Designing a minibinder against a cyclic nucleotide-binding protein

The site on this alphaproteobacterial cyclic nucleotide-binding protein poses a problem of mixed chemistry. Leucine, methionine and phenylalanine lie among charged and polar groups on helices and loops, so a binder must cover oily surface without stranding polar atoms. Every structure and outcome here is computed, and none is measured.

Target sequence: MSLEPAVALLQRLDLFAGLDPVRLEVVAFTCERREFAAGAVLFATGEDADSAYLLLEGEGVMLVHDEVEGPKALRLDTGDLVGETALFEPGLRRTTVRAVTPLYTLRIGRDMFQRLLGEFPEMAASVAGRLSDRLEAMGAELEALKARLAGTRRERHGKEQGGDE

Starting binder, 90 residues: VLEELEAALRRMRGFLETVAFVGRDERGFDYHLAMMSLELMDAYDAGEATPDTVEELIDRYLRDPAERAYARGFLNALAAVIEGYLEARR

Backbone model:
């Protein structure tokens, strides 16, 4: 069976931009193929996240909740990667992804992805900028949490001690 | 608040471990920040963190003044969040 269609799609992903075609063939061969019937759920909000899925053929939909815009459905097509956050960190799914047509995918597990990072140092270079951006975002999240905690403590402190007497 | 802080800290630890792993050969600023953060979290887990722990980590890992200033802000925020979690847990 030819790996060329999967390799062509992997090559378009930023995550794999540092790999030559030979290494992309290794990735395509090593990752698990998964098929979903029309209407099937790939994953749902609240489930443990351990993998991403590259759409090889077919269509899907991602159901997201945007605090500003409310519930939203995003179309997914061939070449889209869903669930990418699971490759970098543990956690729960924040979205639901469902097949619209029969959907053929390449499942990239977090453990497999991290082994590939160890085996192919050029992948580490390819993801470094993305990780740096997320690390910066973590810094902002920490500052926001710190501010919330300080605000809560100030409210209790002012109440218990009578404020500015 | 406890469940939110615990989930955030668990997620952040896993991500920081990934940053450290990816940067392990180059050992640039992101690698050092991740290593200091993980060591700070470990110090709190072991009951060994002190008011001096952040500055001791910075002194061990960093020389550049701009990097030190950024890391100080980052690590102090992380410490504050961990302390808030520990207080909520009581």
């Amino acid at each position: 069976m030819s790996l060329e269609p999967a390799v062509a799609l992997l090559q378009r992903l930023d995550l794999f931009a540092g790999l030559d075609p030979v290494r992309l063939e290794v990735v395509a061969f090593t990752c698990e193929r998964r098929e979903f019937a029309a209407g099937a759920v790939l994953f749902a909000t609240g489930e443990d996240a351990d993998s991403a899925y590259l759409l090889l053929e077919g269509e899907g939909v991602m159901l997201v909740h945007d605090e500003v815009e409310g519930p939203k459905a995003l179309r997914l097509d061939t070449g889209d990667l869903v669930g990418e956050t699971a490759l970098f960190e543990p956690g729960l799914r924040r979205t639901t992804v469902r097949a619209v047509t029969p959907l053929y995918t390449l499942r990239i597990g977090r453990d497999m992805f991290q082994r590939l990072l160890g085996e192919f140092p050029e992948m580490a270079a390819s993801v470094a900028g993305r990780l740096s951006d997320r690390l910066e975002a973590m810094g902002a999240e920490l500052e926001a949490l710190k501010a919330r905690l300080a605000g809560t403590r100030r409210e209790r402190h002012g109440k218990e001690q009578g404020g500015d007497e | 608040v406890l469940e939110e802080l615990e989930a955030a800290l668990r997620r952040m630890r896993g991500f920081l471990e990934t940053v450290a792993f990816v940067g392990r050969d180059e050992r640039g600023f992101d690698y050092h920040l991740a290593m200091m953060s993980l060591e700070l979290m470990d110090a709190y887990d072991a009951g060994e963190a002190t008011p001096d722990t952040v500055e001791e980590l910075i002194d061990r890992y960093l020389r550049d003044p701009a990097e030190r200033a950024y890391a100080r802000g980052f690590l102090n925020a992380l410490a504050a969040v961990i302390e808030g979690y520990l207080e909520a847990r009581r």

Each step is compared with the parent sequence, the best design so far. Residues belong to the binder unless marked as the target's.

1. What do E4D, R11Y and L33M do? E4 forms a salt bridge with target R148, R11 forms one with target E141 while lying near target E89 and R94, and L33 rests on target L135. Prediction: the variant ranks far lower. Y11 hydrogen-bonds to target R134, but both bridges disappear and M33 only grazes target L135. Lost charge pairing may contribute.

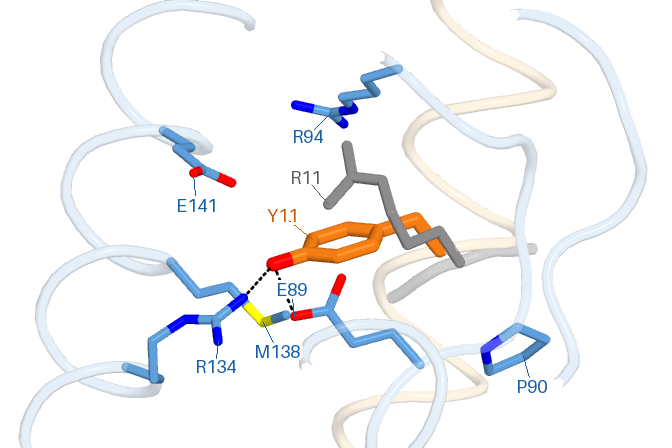
R11Y near target E89, R94, R134 and E141, with the old side chain gray, the new one orange and target residues blue. Here and below, any dashes link polar atoms that lie close in one sampled model; the text counts only contacts that most of the models share.

2. How do R11M, F21Y and F74R fare? R11 pairs with target E141, F21 touches target L117 and G118, and F74 covers target L135, M138, G139 and L142. Prediction: the set is computed to be strongly unfavorable. No reliable binding arrangement emerges, though arginine plausibly suits that nonpolar patch poorly.

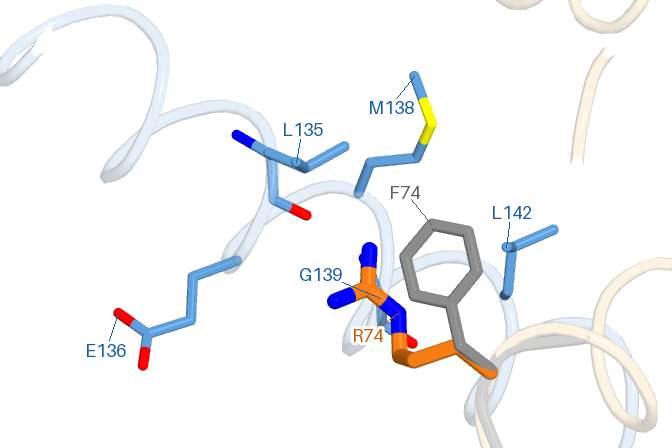
F74R, laid onto the earlier pose, near target L135, M138, G139 and L142.

3. What follows from G14A, R24F and A80M? G14 skims target F88 and P90, R24 skims target G118, and A80 meets target K146. Prediction: this design ranks lower. A14 gains contact with target P90, M80 keeps target K146, and F24 finds no lasting partner. The contacts do not explain the decline.

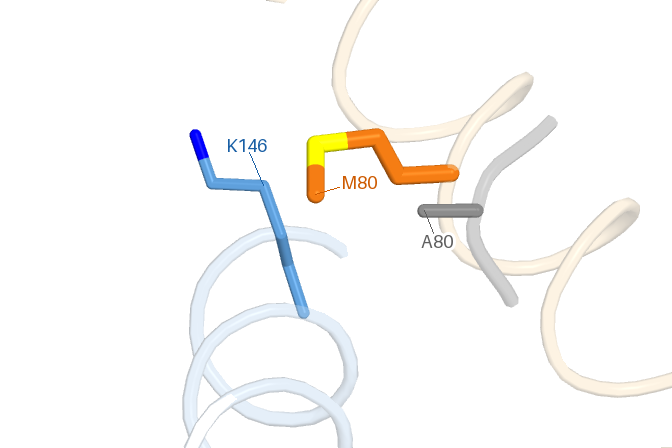
A80M beside target K146.

4. What about E4T, F21M and V22A? E4 pairs with target R148, F21 lies against target L117 and G118, and V22 against target A124 and L131. Prediction: the edits are computed to be favorable, and all three enter the parent sequence. T4 loses the bridge and A22 makes only glancing contact. M21 stays on target G118, whose backbone now hydrogen-bonds to R24. Smaller side chains may let helix 1 settle closer.

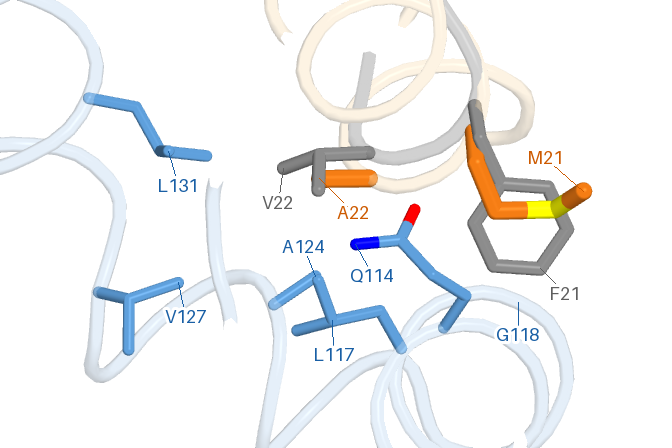
V22A and F21M near target L117, G118, A124 and L131.

5. How do L5R, A80S and G84P compare? L5 brushes target L145 and L149, A80 meets target K146, and G84 brushes target L149. Prediction: the variant ranks higher and becomes the parent sequence. R5 and P84 both press against target L149, while S80 keeps target K146. Covering that leucine with arginine's carbon chain and proline's ring may explain the gain, although no edit is tested alone.

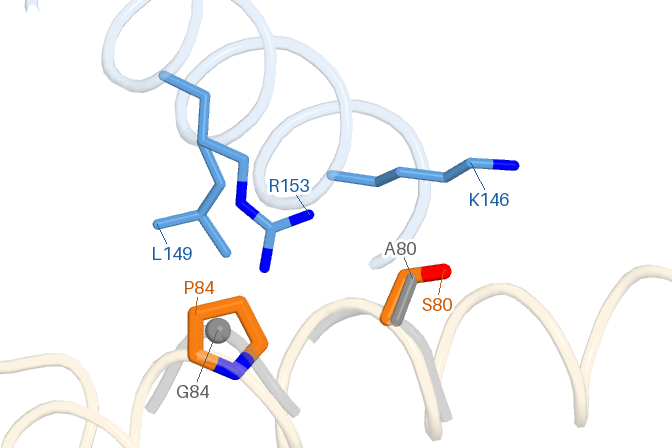
A80S and G84P near target K146, L149 and R153.

6. What happens with R10Q, A22V and F74M? R10 grazes target P90, A22 grazes target A124 and L131, and F74 spans target L135 through L142. Prediction: the combination is computed to be unfavorable. V22 makes fuller contact, but M21 and R24 no longer rest on target G118, and M74 misses target L135 and L142. Crowding at 22 or thinner coverage at 74 could be responsible.

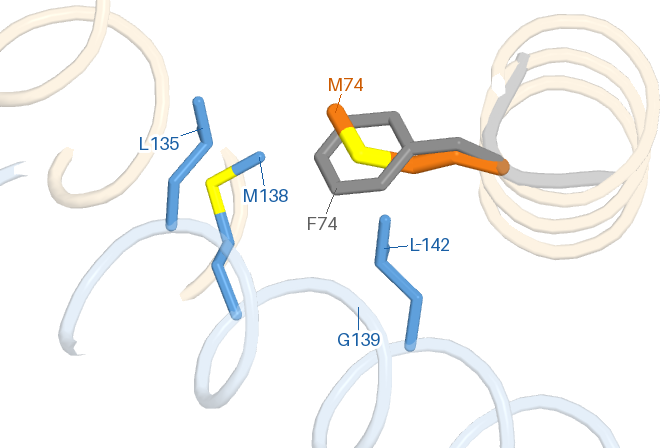
F74M near target L135, M138, G139 and L142.

7. Where do V1M, T18F and S80A lead? V1 touches target T45, and S80 touches target K146. T18 hydrogen-bonds to target Q114 and the backbone of target F88. Prediction: the design ranks much lower. F18 reaches target F113, L117 and L131 but loses both hydrogen bonds; R24 and M1 also lose their contacts. The added nonpolar contact may not repay leaving polar partners unsatisfied.

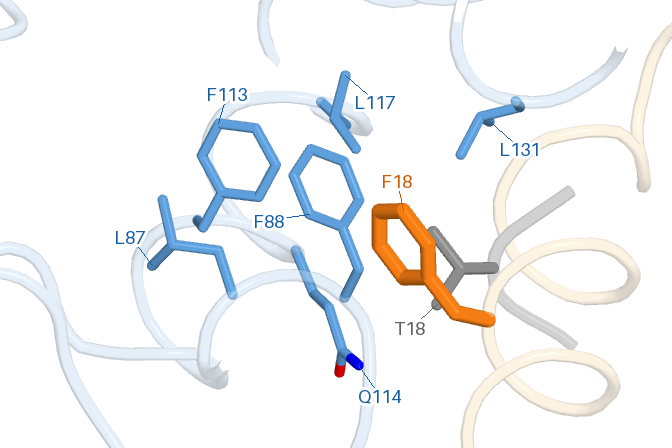
T18F among target F88, F113, Q114, L117 and L131.

8. What is the effect of T18M, D30N and L78N? T18 bonds to target F88 and Q114, D30 hydrogen-bonds to target S132 beside target L135, and L78 touches target L142. Prediction: these edits are computed to be very unfavorable. M18 and N30 make no hydrogen bonds to the target, and N78 sets a polar amide against target L142. Losing the hydroxyl at 18 is again a suspect.

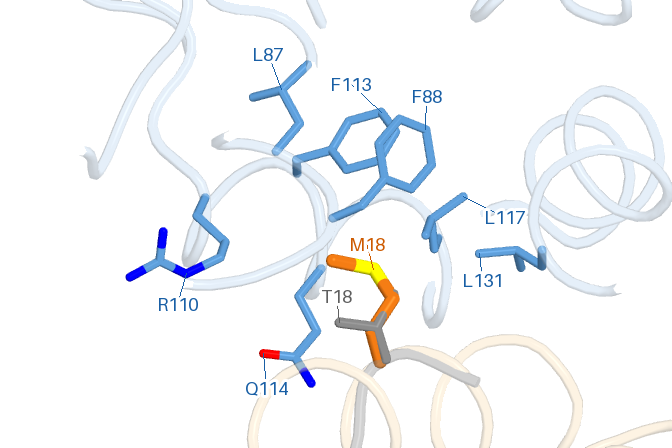
T18M among target F88, F113, Q114 and L117.

9. How does the binder respond to V1W, L16Y and E87R? V1 meets target T45, L16 meets target M138, and E87 has no lasting partner. Prediction: it ranks far lower. Its placement is too uncertain to assign contacts. Tyrosine may fit poorly in the space leucine fills.

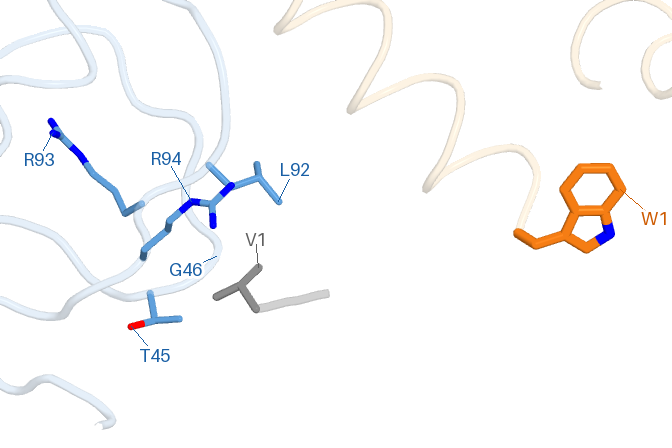
V1W, laid onto the earlier pose, near target T45, G46 and R94.

10. What comes of F15M, T18L and D30Y? F15 lies among target F88, E89, L131, R134, L135 and M138. T18 bonds to target F88 and Q114, and D30 to target S132. Prediction: the changes are computed to be highly unfavorable. Y30 finds a hydrogen bond to target E136, but L18 makes none, and M15 loses target E89, L131 and L135. Methionine probably fills this hollow less well than a ring.

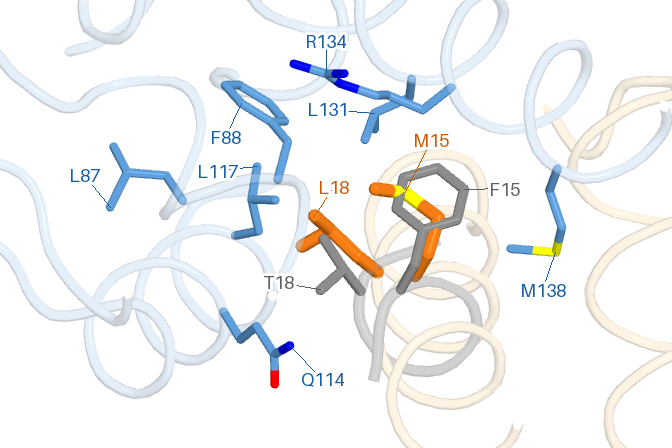
F15M and T18L near target F88, Q114, L131, R134 and M138.

11. What do V1Y, R24H and A77H bring? V1 touches target T45, R24 bonds to the backbone of target G118, and A77 sits against target L142. Prediction: a much lower rank. The binder shifts, and none of the new side chains holds a steady contact. Histidine may be too short at 24 or too bulky at 77.

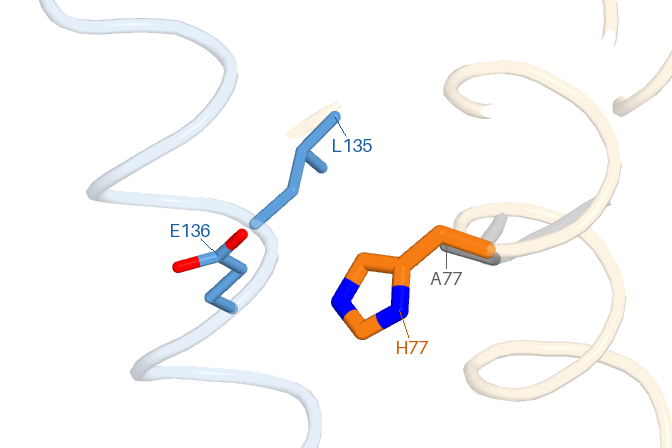
A77H, with the old binder laid onto the new pose, near target L135 and E136.

12. How do E3R, D30H and L33V perform? E3 lies near the like-charged target E141, D30 bonds to target S132, and L33 touches target L135. Prediction: the set is computed to be strongly unfavorable. The like-charge pairing disappears, and H30 and V33 keep the old partners, so the contacts leave this drop unexplained.

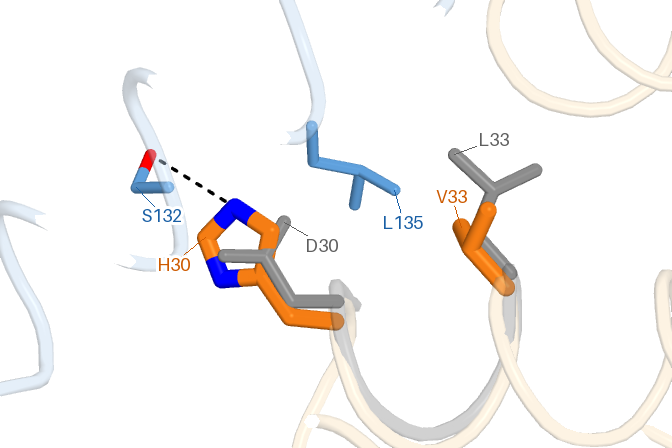
D30H and L33V beside target S132 and L135.

13. What changes with L16V, L33F and A77P? The original residues touch target M138, L135 and L142, respectively. Prediction: the variant ranks far below the parent sequence. No dependable complex is modelled. Proline may distort helix 4, and the other edits may upset the fit between binder helices.

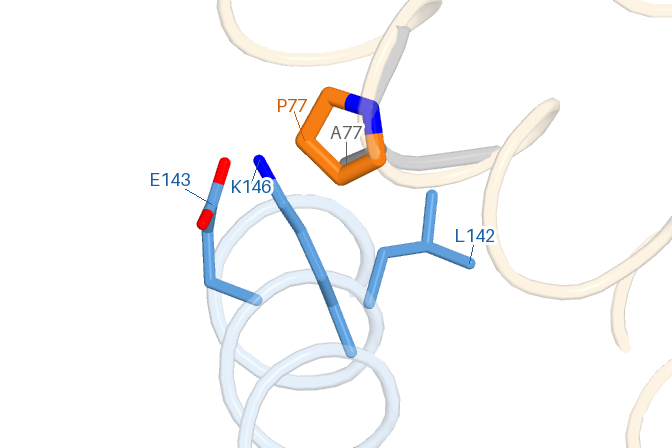
A77P, laid onto the earlier pose, near target L142, E143 and K146.

14. What results from G14A, F15N and F74H? G14 skims target F88 and P90, while F15 and F74 both contact target L135 and M138. Prediction: the edits are computed to be highly unfavorable. The binder's position is unresolved, plausibly because smaller, polar groups replace both phenyl rings.

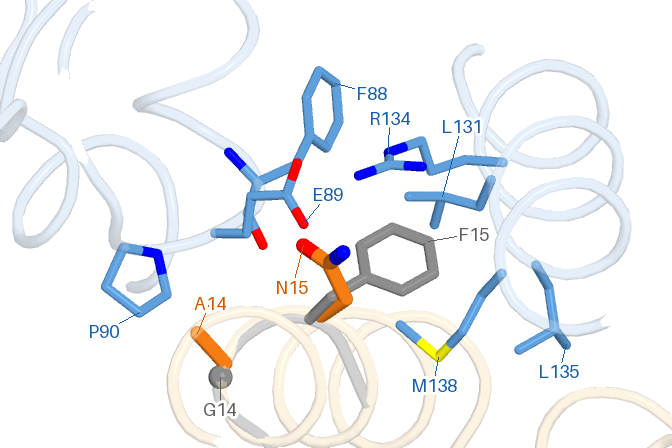
F15N and G14A, laid onto the earlier pose, near target F88, P90, L135 and M138.

15. And R10G, F15E and V81K? R10 grazes target P90, F15 fills the hollow beside target F88, and V81 touches target L145 and L149. Prediction: this design ranks much lower. No trustworthy pose results. Burying charges against nonpolar surface is probably costly, and glycine may loosen helix 1.

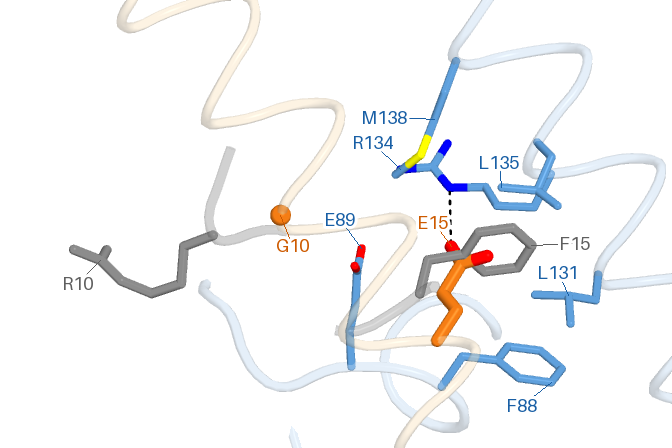
F15E and R10G, with target F88, E89, L131, R134, L135 and M138.

16. How do M12F, D30T and L33I turn out? M12 touches target M138, E141 and L142, D30 bonds to target S132, and L33 touches target L135. Prediction: the variant ranks about level, and the parent sequence stays. F12 adds target L145, I33 keeps target L135, and T30 loses the hydrogen bond. Either that bond is dispensable or the new packing offsets its loss.

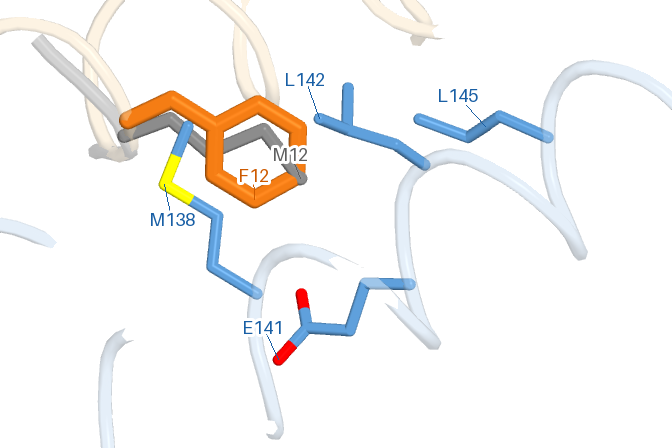
M12F near target M138, E141, L142 and L145.

17. What do V1A, F15T and A77Q produce? V1 meets target T45, F15 occupies the hollow beside target F88, and A77 meets target L142. Prediction: the combination is computed to be very unfavorable. T15 hydrogen-bonds to target E89 and keeps target M138 but abandons the rest of the hollow. Q77 moves to target E143, and A1 loses contact. Lost nonpolar coverage is the likely cost.

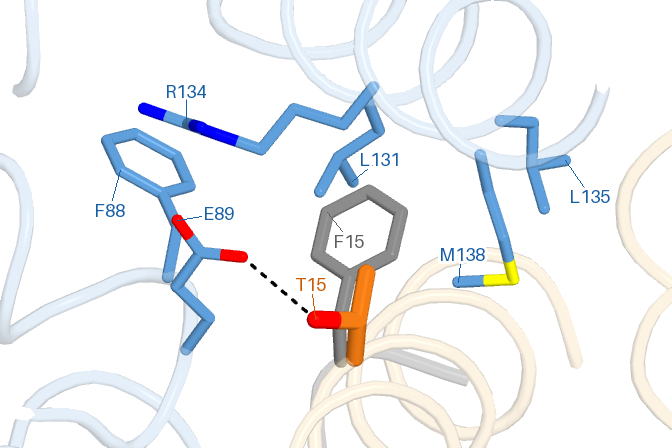
F15T near target F88, E89, L131, L135 and M138.

The best design comes from step 5 and carries E4T, L5R, F21M, V22A, A80S and G84P. It ranks far above the start, with a confidently predicted interface.

Final binder: VLETREAALRRMRGFLETVAMAGRDERGFDYHLAMMSLELMDAYDAGEATPDTVEELIDRYLRDPAERAYARGFLNALASVIEPYLEARR

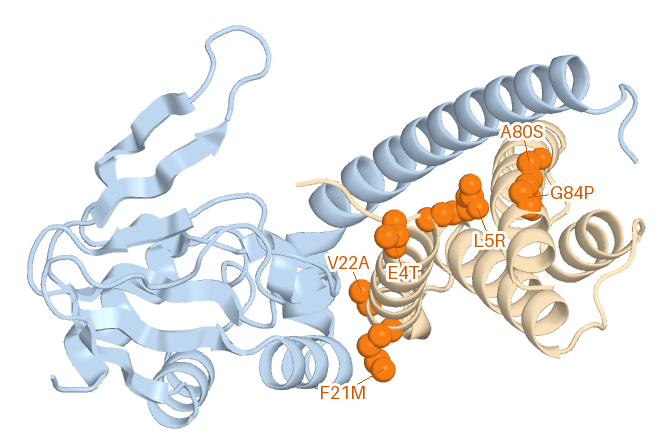
The final complex, with the target pale blue, the binder pale orange and side chains that differ from the start as orange spheres.

What does this target want? The predictions favor nonpolar coverage of target L131, L135, M138 and L142, led by phenylalanines at 15 and 74 and supported by M12, L16, L33, L78 and a small residue at 77. They favor threonine at 18 for target F88 and Q114, and arginines at 11 and 24 for target E141 and G118. M21 and A22 appear to suit the surface near target G118, while R5, V81 and P84 cover target L149. Positions 12, 30 and 33 show some tolerance.

The predictions argue against polar or charged replacements on the nonpolar patch, larger nonpolar groups at 18, and bulk or proline at 77. Since edits always come in groups, each preference remains an inference.